# Nanobody variants against a PemK/MazF toxin

The starting design is a 126-residue nanobody modelled against a bacterial PemK/MazF family toxin from a type II toxin-antitoxin system. All structures and shifts in binding described here are computed, and none has been checked by measurement.

Target: MNRGEVWWAQLPGLKGRRPVLLLTRTAVIGYRTSVTVAPLTRTIREIRSHVRLGANDGVPKESAVNLDDLQTIAKKRLVRHVTTLSRSRMQQVDEAIRFALALPPFQKDAP

Starting nanobody: EVQLVESGGGVVQPGGSLRLSCAASGFAISDDDMYWYRQAAGIERELIASINILGYIAYVKSVKGRFTISRDNSENTMYLQMNSLRAEDTGLYYCAKGSFDDFDWRPRNPKSMDYWGQGTLVTVSS

Backbone model:
């Protein structure tokens, strides 16, 4: 179980299940009972806090990762692996997180 | 091949009880979410109860406290114990299996289900 994986997450009550993107840094996932995720949505919008996914990403239908809706869930609710996003997609996810949380852009060459 | 076969329906008086069974083949009943639905004449199928892959159980308000969902993994069978039956419970009862192939998975929208049983008729009349 690694950061950048898409999993089916069981929802409470009669809500069924939803695919989510695992965002917790890989080094600590094994030690925790809860993880941070972002849900996938089928509502496609042109929003900087969303990342669109399609068949090339290993999802069966077009969807978007919603980085405005970061959630902490019990790790045991992740019941089935769907796909692992590419490094390029995870770079887009990282930029969408920075936008959603009003964080500064990554600055590699800052003195 | 996935198959679901409901049984245990019948005619019962108000206040009576029935136990429905959903026998599964082609998959282990513990490996997915399982649901009970009912359909009264002229009405769309209504989700009434669920037991998910983690074993969490949920009911709609109209049956909560009267109906009990359970499963027996060794018999690969899900059950619905129906008590205190009312005329409004009359209908065709279906079990359904979830799917990991459809990102629109929404149990309140039955068109998202891949596998259904044929149904068993429950009639509550005096």
């Amino acid at each position: 179980m690694n950061r950048g994986e898409v999993w089916w997450a069981q929802l409470p009550g009669l809500k069924g299940r939803r695919p989510v993107l695992l965002l917790t840094r890989t080094a600590v996932i094994g030690y925790r009972t809860s993880v941070t995720v972002a849900p996938l949505t089928r509502t496609i919008r042109e929003i900087r806090s969303h990342v669109r996914l399609g068949a090339n990403d290993g999802v069966p239908k077009e969807s978007a990762v919603n980085l405005d809706d970061l959630q902490t869930i019990a790790k045991k609710r992740l019941v089935r692996h769907v796909t692992t996003l590419s490094r390029s997609r995870m770079q887009q996810v990282d930029e969408a997180i920075r936008f959603a949380l009003a964080l500064p852009p990554f600055q590699k060459d800052a003195p | 091949e996935v198959q679901l076969v409901e049984s245990g329906g019948g005619v019962v008086q108000p206040g009576g009880s029935l136990r429905l069974s959903c026998a599964a083949s082609g998959f282990a009943i513990s490996d997915d979410d399982m649901y009970w639905y009912r359909q009264a004449a002229g009405i769309e199928r209504e989700l009434i109860a669920s037991i998910n892959i983690l074993g969490y159980i949920a009911y709609v308000k109209s049956v909560k406290g009267r109906f009990t969902i359970s499963r027996d993994n060794s018999e690969n069978t899900m059950y619905l114990q129906m008590n205190s039956l009312r005329a409004e419970d009359t209908g065709l009862y279906y079990c359904a299996k979830g799917s990991f192939d459809d990102f629109d998975w929404r149990p309140r929208n039955p068109k998202s289900m891949d596998y259904w049983g044929q149904g068993t008729l429950v009639t509550v009349s005096s």

Numbering runs sequentially along each chain, with no antibody scheme. The binder's CDR3 sets F100 against target W8, R17 and R80, and F103 on a largely hydrophobic patch around target W8, P19 and L40. In CDR1, D32 and D33 form salt bridges with target R17. CDR2 covers target Q10 and V79, while framework L47 rests on target L14.

Round 1. Y56E, in CDR2, greatly improves predicted binding and becomes the current lead. The tyrosine's hydrogen bond to target K76 gives way to a salt bridge with neighbouring R77. A negative charge probably suits this basic stretch of helix, though contacts also shift elsewhere, notably around binder W105.

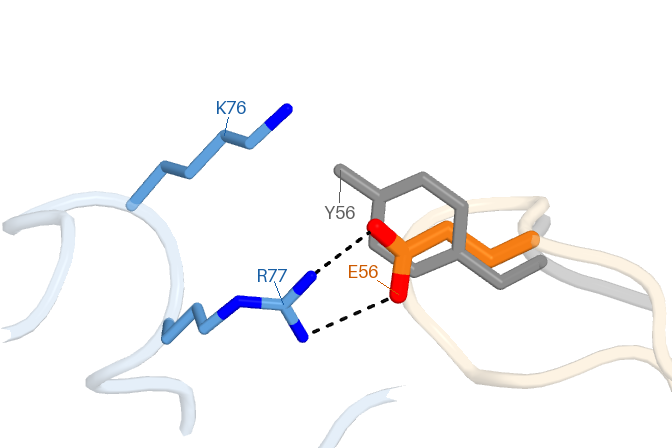
Y56E beside target K76 and R77, with the old side chain gray, the new one orange and target residues blue. Here and below, any dashes link polar atoms that lie close in one sampled model; some don't hold up in repeat predictions, and the text doesn't count them.

Round 2. With D101F+W105D+R108E in CDR3, computed binding goes down. The new F101 leans on target R80, but position 105 gives up a broad footprint that includes target W8, R17 and P19. Position 108 only grazes target L14 either way. The loss cannot be assigned to any one change.

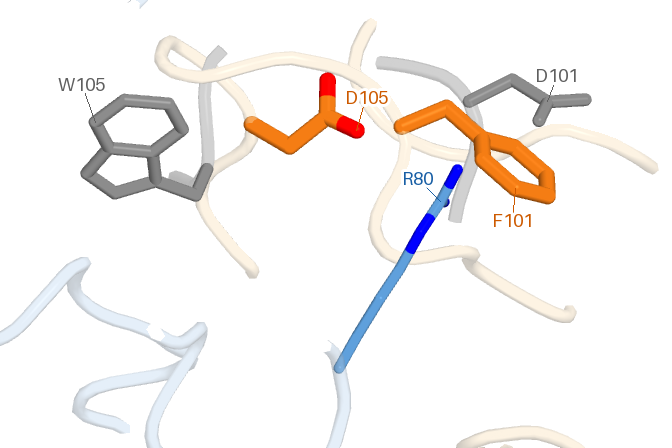
W105D and D101F with target R80, the old binder overlaid on the new pose.

Round 3. F100E is predicted to bind more weakly. Glutamate forms a salt bridge with target R80, but loses the ring's packing against target W8, R17, V79 and R80, along with a backbone hydrogen bond to W8. The charge pair apparently cannot pay for that.

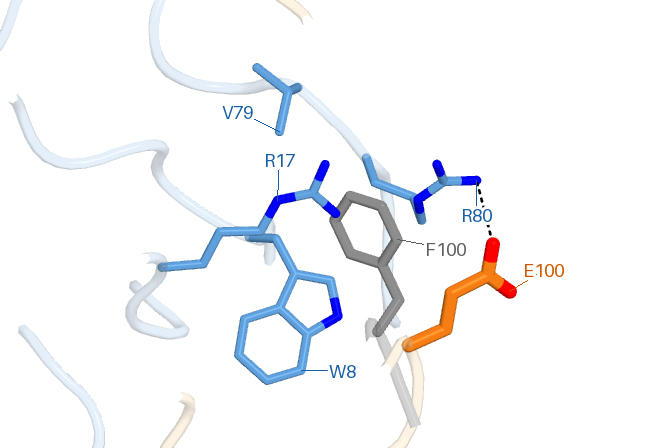
F100E among target W8, R17, V79 and R80.

Round 4. E56D reduces predicted binding. Both acids form a salt bridge with target R77, so the contacts do not explain the difference. The shorter aspartate may reach its partner with poorer geometry.

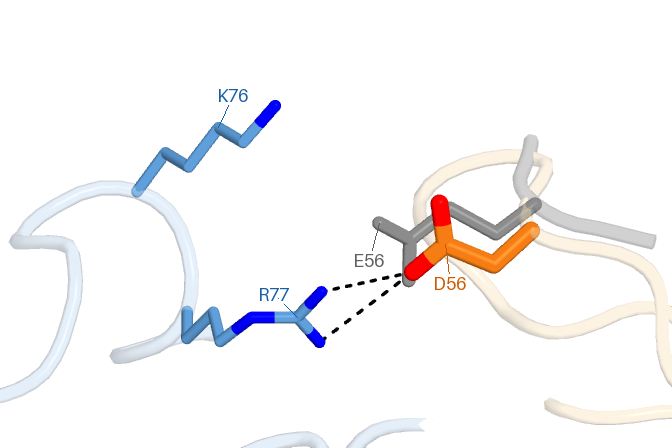
E56D next to target K76 and R77.

Round 5. D33R, in CDR1, sends computed binding sharply down. The aspartate hydrogen-bonds to target Q10 and pairs with target R17, whereas the arginine variant cannot be placed reliably on the toxin. Repulsion from R17 and added bulk are plausible causes.

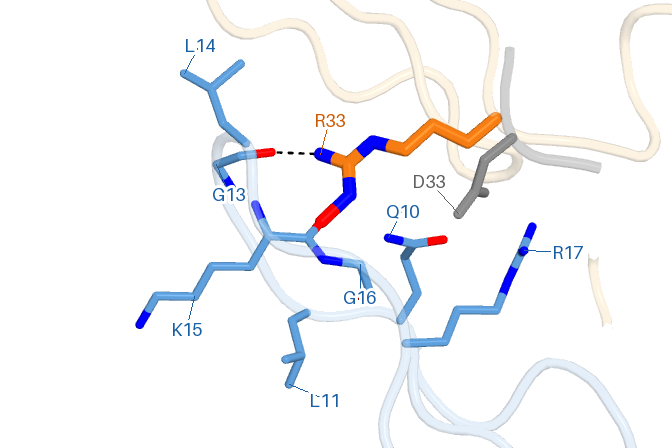
D33R with target Q10, L11 and G13 through R17.

Round 6. N52A, in CDR2, lowers predicted binding. Alanine still touches target Q10, and the backbone of binder L54 gains a hydrogen bond to it. However, binder D33 loses its own bond to Q10, and binder F100 leaves target V79. The asparagine may help position the surrounding interface.

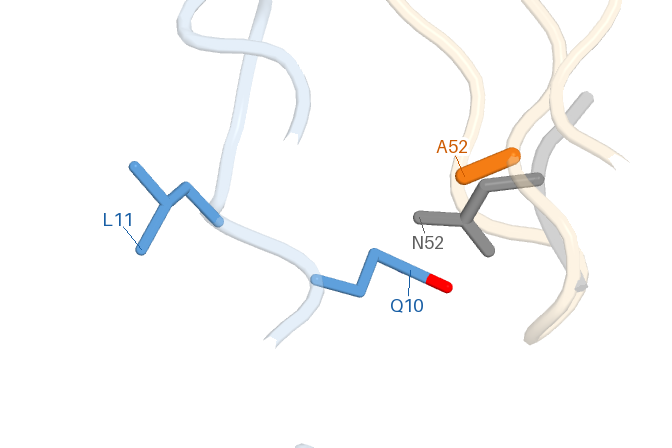
N52A alongside target Q10 and L11.

Round 7. L54H is predicted to bind far more weakly. Leucine nestles against target Q10, R77 and V79, while the histidine variant yields no trustworthy bound arrangement. A more polar, rigid ring probably fits this spot poorly.

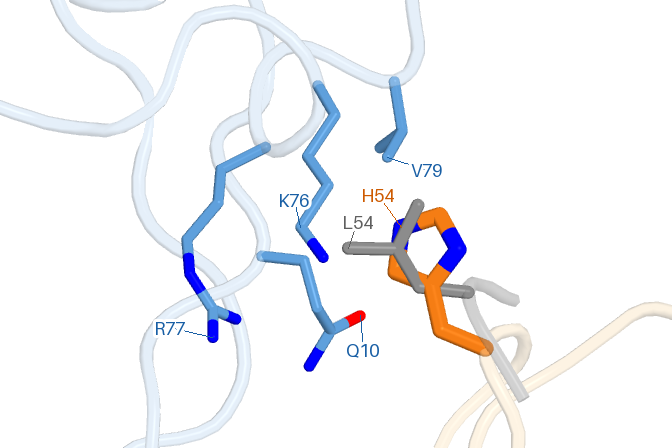
L54H with target Q10, K76, R77 and V79.

Round 8. W105Y raises computed binding and is carried forward. Tryptophan's broad packing is replaced by a smaller contact with target G16 and R17 and a backbone hydrogen bond to target R18. Binder D104 also settles against target R42. The smaller residue may let CDR3 sit more comfortably.

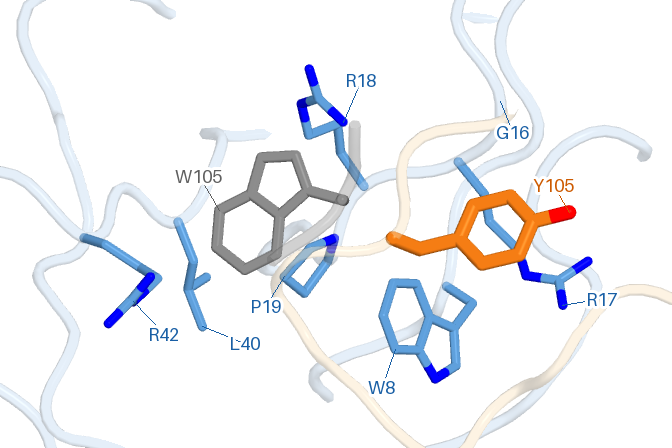
W105Y amid target W8, G16 through P19, L40 and R42.

Round 9. D33N+D102N+R106D improves predicted binding, and all three changes join the current lead. Binder N33 keeps the hydrogen bond to target Q10 but drops the salt bridge with R17, position 102 stays peripheral, and binder Y105 loses its backbone bond to target R18. R106D removes a positive charge from beside that same arginine without making a stable contact. Relief of repulsion could explain the gain, but no change is tested alone.

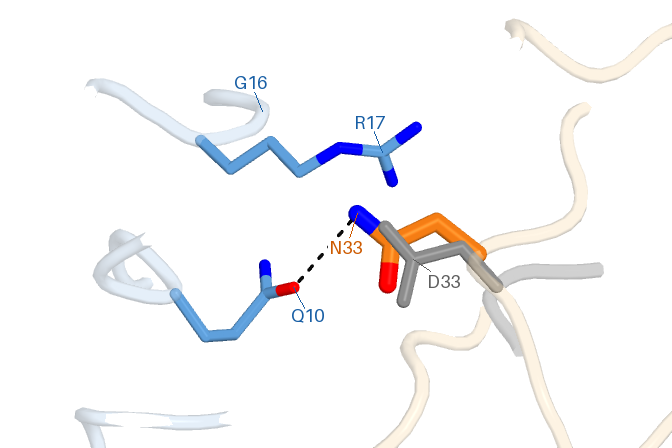
D33N near target Q10, G16 and R17.

Round 10. With P107A, predicted binding falls steeply. Proline's packing against target K15 and G16 is exchanged for a hydrogen bond between the alanine's backbone and that of target L14. Contacts also appear elsewhere, so the cost may lie in losing proline's fit and its stiffening of CDR3.

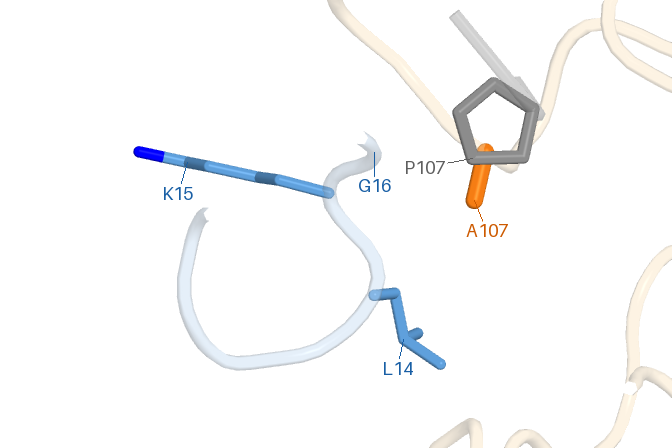
P107A beside target L14, K15 and G16.

Round 11. F103W is predicted to bind more tightly and becomes the current lead. Tryptophan retains contact with target W8, P19, L40, R42, V59 and P60, extends to K61 and V82, and hydrogen-bonds to target S63. The larger ring likely fills the patch better, and it offers an NH donor that phenylalanine lacks.

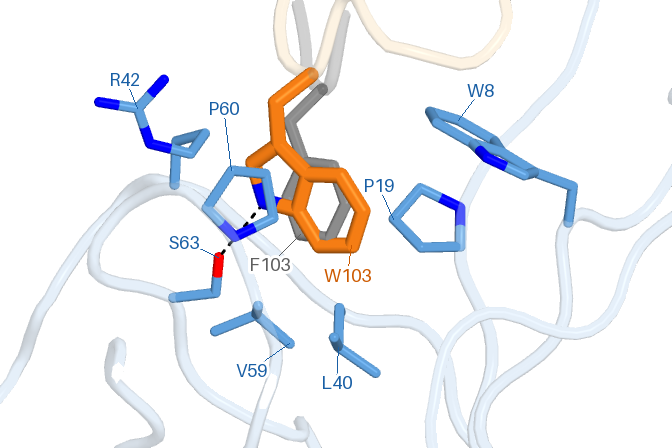
F103W with target W8, P19, L40, R42, V59, P60 and S63.

Round 12. F100D greatly reduces predicted binding. Aspartate forms salt bridges with target R17 and R80 and still touches W8, but loses the backbone hydrogen bond there and the packing against target V79. Hydrogen bonds from binder S99 to target R17 and binder W103 to target S63 also vanish. Again, charge seems a poor substitute for the ring.

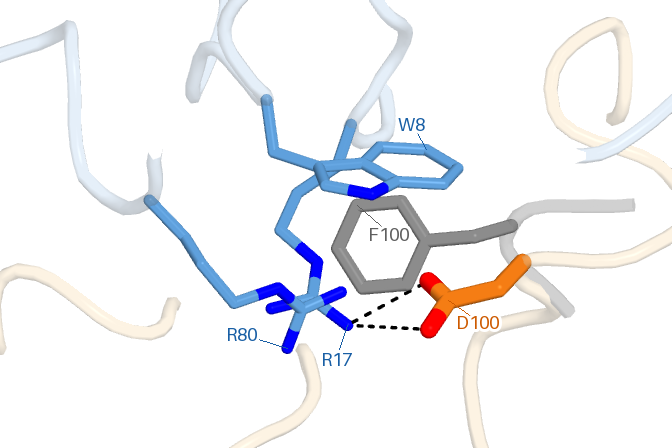
F100D with target W8, R17 and R80, the old binder overlaid on the new pose.

Round 13. Computed binding goes down with N52E. Asparagine sits against target Q10, whereas glutamate only brushes it and the adjoining loop, and binder I53 slips off target V79. Taken with the alanine result, this suggests a preference for a compact, neutral, polar residue.

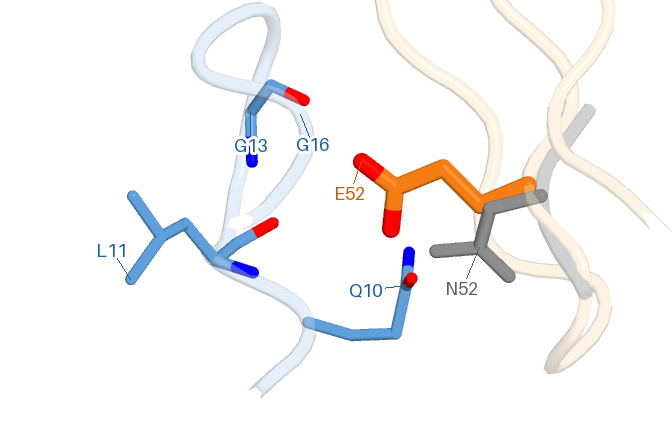
N52E near target Q10, L11, G13 and G16.

Round 14. I53V+N102T+D104A is predicted to bind much more weakly. Valine loses isoleucine's packing against target Q10 and V79, and A104 trades salt bridges with target R42 and K61 for contact with P19. Position 102 remains marginal, while binder F100 loses its backbone bond to target W8. Either I53V or D104A could be costly, but their effects are not separated.

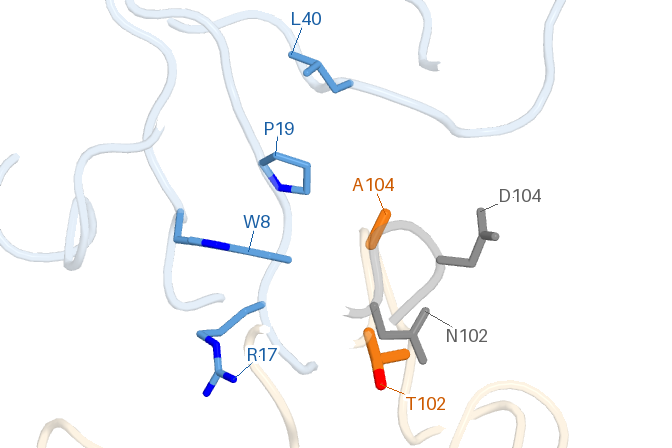
D104A and N102T with target W8, R17, P19 and L40, the old binder overlaid on the new pose.

Round 15. W103Q brings a large drop in computed binding. Glutamine keeps the hydrogen bond to target S63 but packs against only P19 and R42, and binder D104 loses its salt bridge with target K61. Tryptophan's value therefore seems to lie mostly in its broad hydrophobic surface.

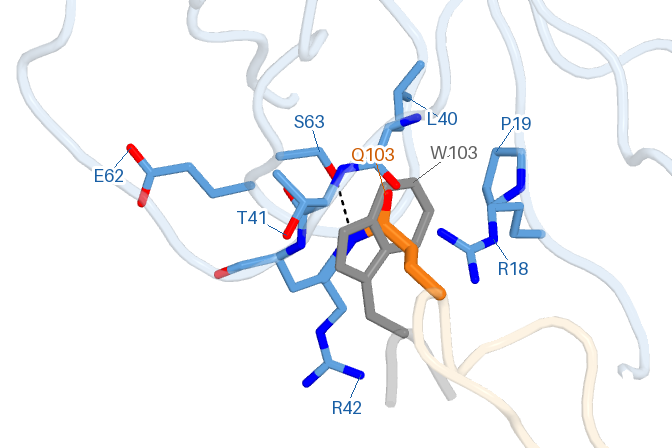
W103Q with target R18, P19, L40 through R42, E62 and S63, the old binder overlaid on the new pose.

Round 16. Y105S leaves predicted binding essentially unchanged, and the current lead keeps tyrosine. Serine makes no lasting contact, which suggests that tyrosine's packing against target G16 and R17 adds little. The gain in round 8 may have come mainly from removing tryptophan.

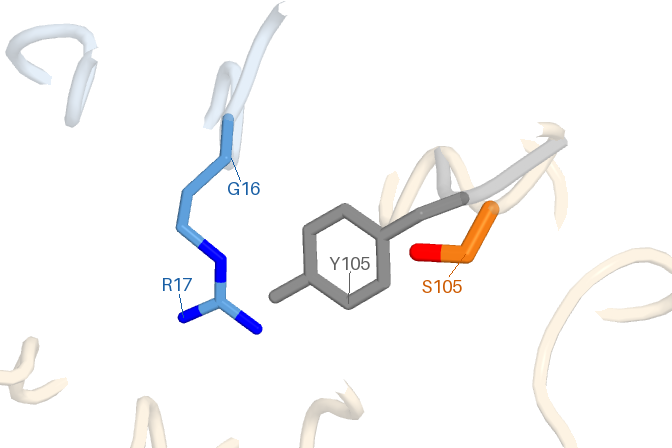
Y105S beside target G16 and R17.

Round 17. F100L cuts predicted binding sharply. Leucine holds on to target R80 alone, losing W8, R17 and V79 as well as the backbone hydrogen bond. Hydrophobicity by itself appears insufficient here: a flat aromatic face probably fits better among the target's tryptophan and arginines.

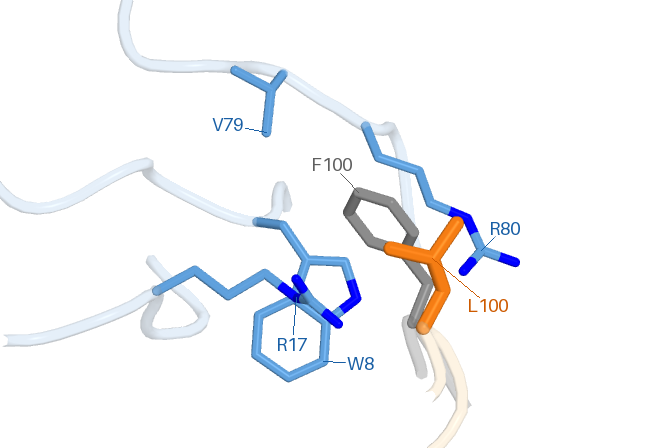
F100L among target W8, R17, V79 and R80.

The best design of the series is the lead from round 11, which carries D33N+Y56E+D102N+F103W+W105Y+R106D. It is predicted to bind far more tightly than the start, and its interface is modelled with confidence.

Final nanobody: EVQLVESGGGVVQPGGSLRLSCAASGFAISDDNMYWYRQAAGIERELIASINILGEIAYVKSVKGRFTISRDNSENTMYLQMNSLRAEDTGLYYCAKGSFDNWDYDPRNPKSMDYWGQGTLVTVSS

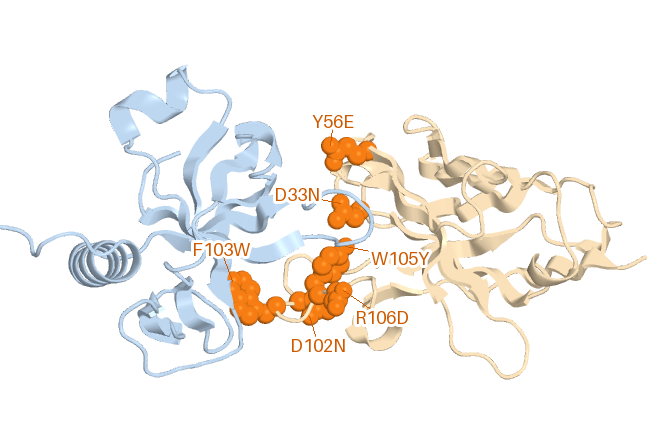
The final complex, with the target pale blue, the binder pale orange and side chains that differ from the start as orange spheres.

Against this target, the predictions favor two aromatic anchors in the binder's CDR3: phenylalanine at 100, against target W8, R17 and R80, and tryptophan at 103, on the patch around target P19 and L40. They also favor proline at 107, leucine at 54, asparagine at 52, and glutamate at 56 facing target R77. Keeping binder I53 and D104 and removing the positive charge at 106 look sensible, though that evidence comes only from combined changes.

Binder position 33 accommodates aspartate or asparagine beside target Q10, and 105 accepts tyrosine or serine. The predictions argue against arginine at 33, histidine at 54, alanine at 107, and giving up either aromatic anchor, even in exchange for new salt bridges to this basic surface.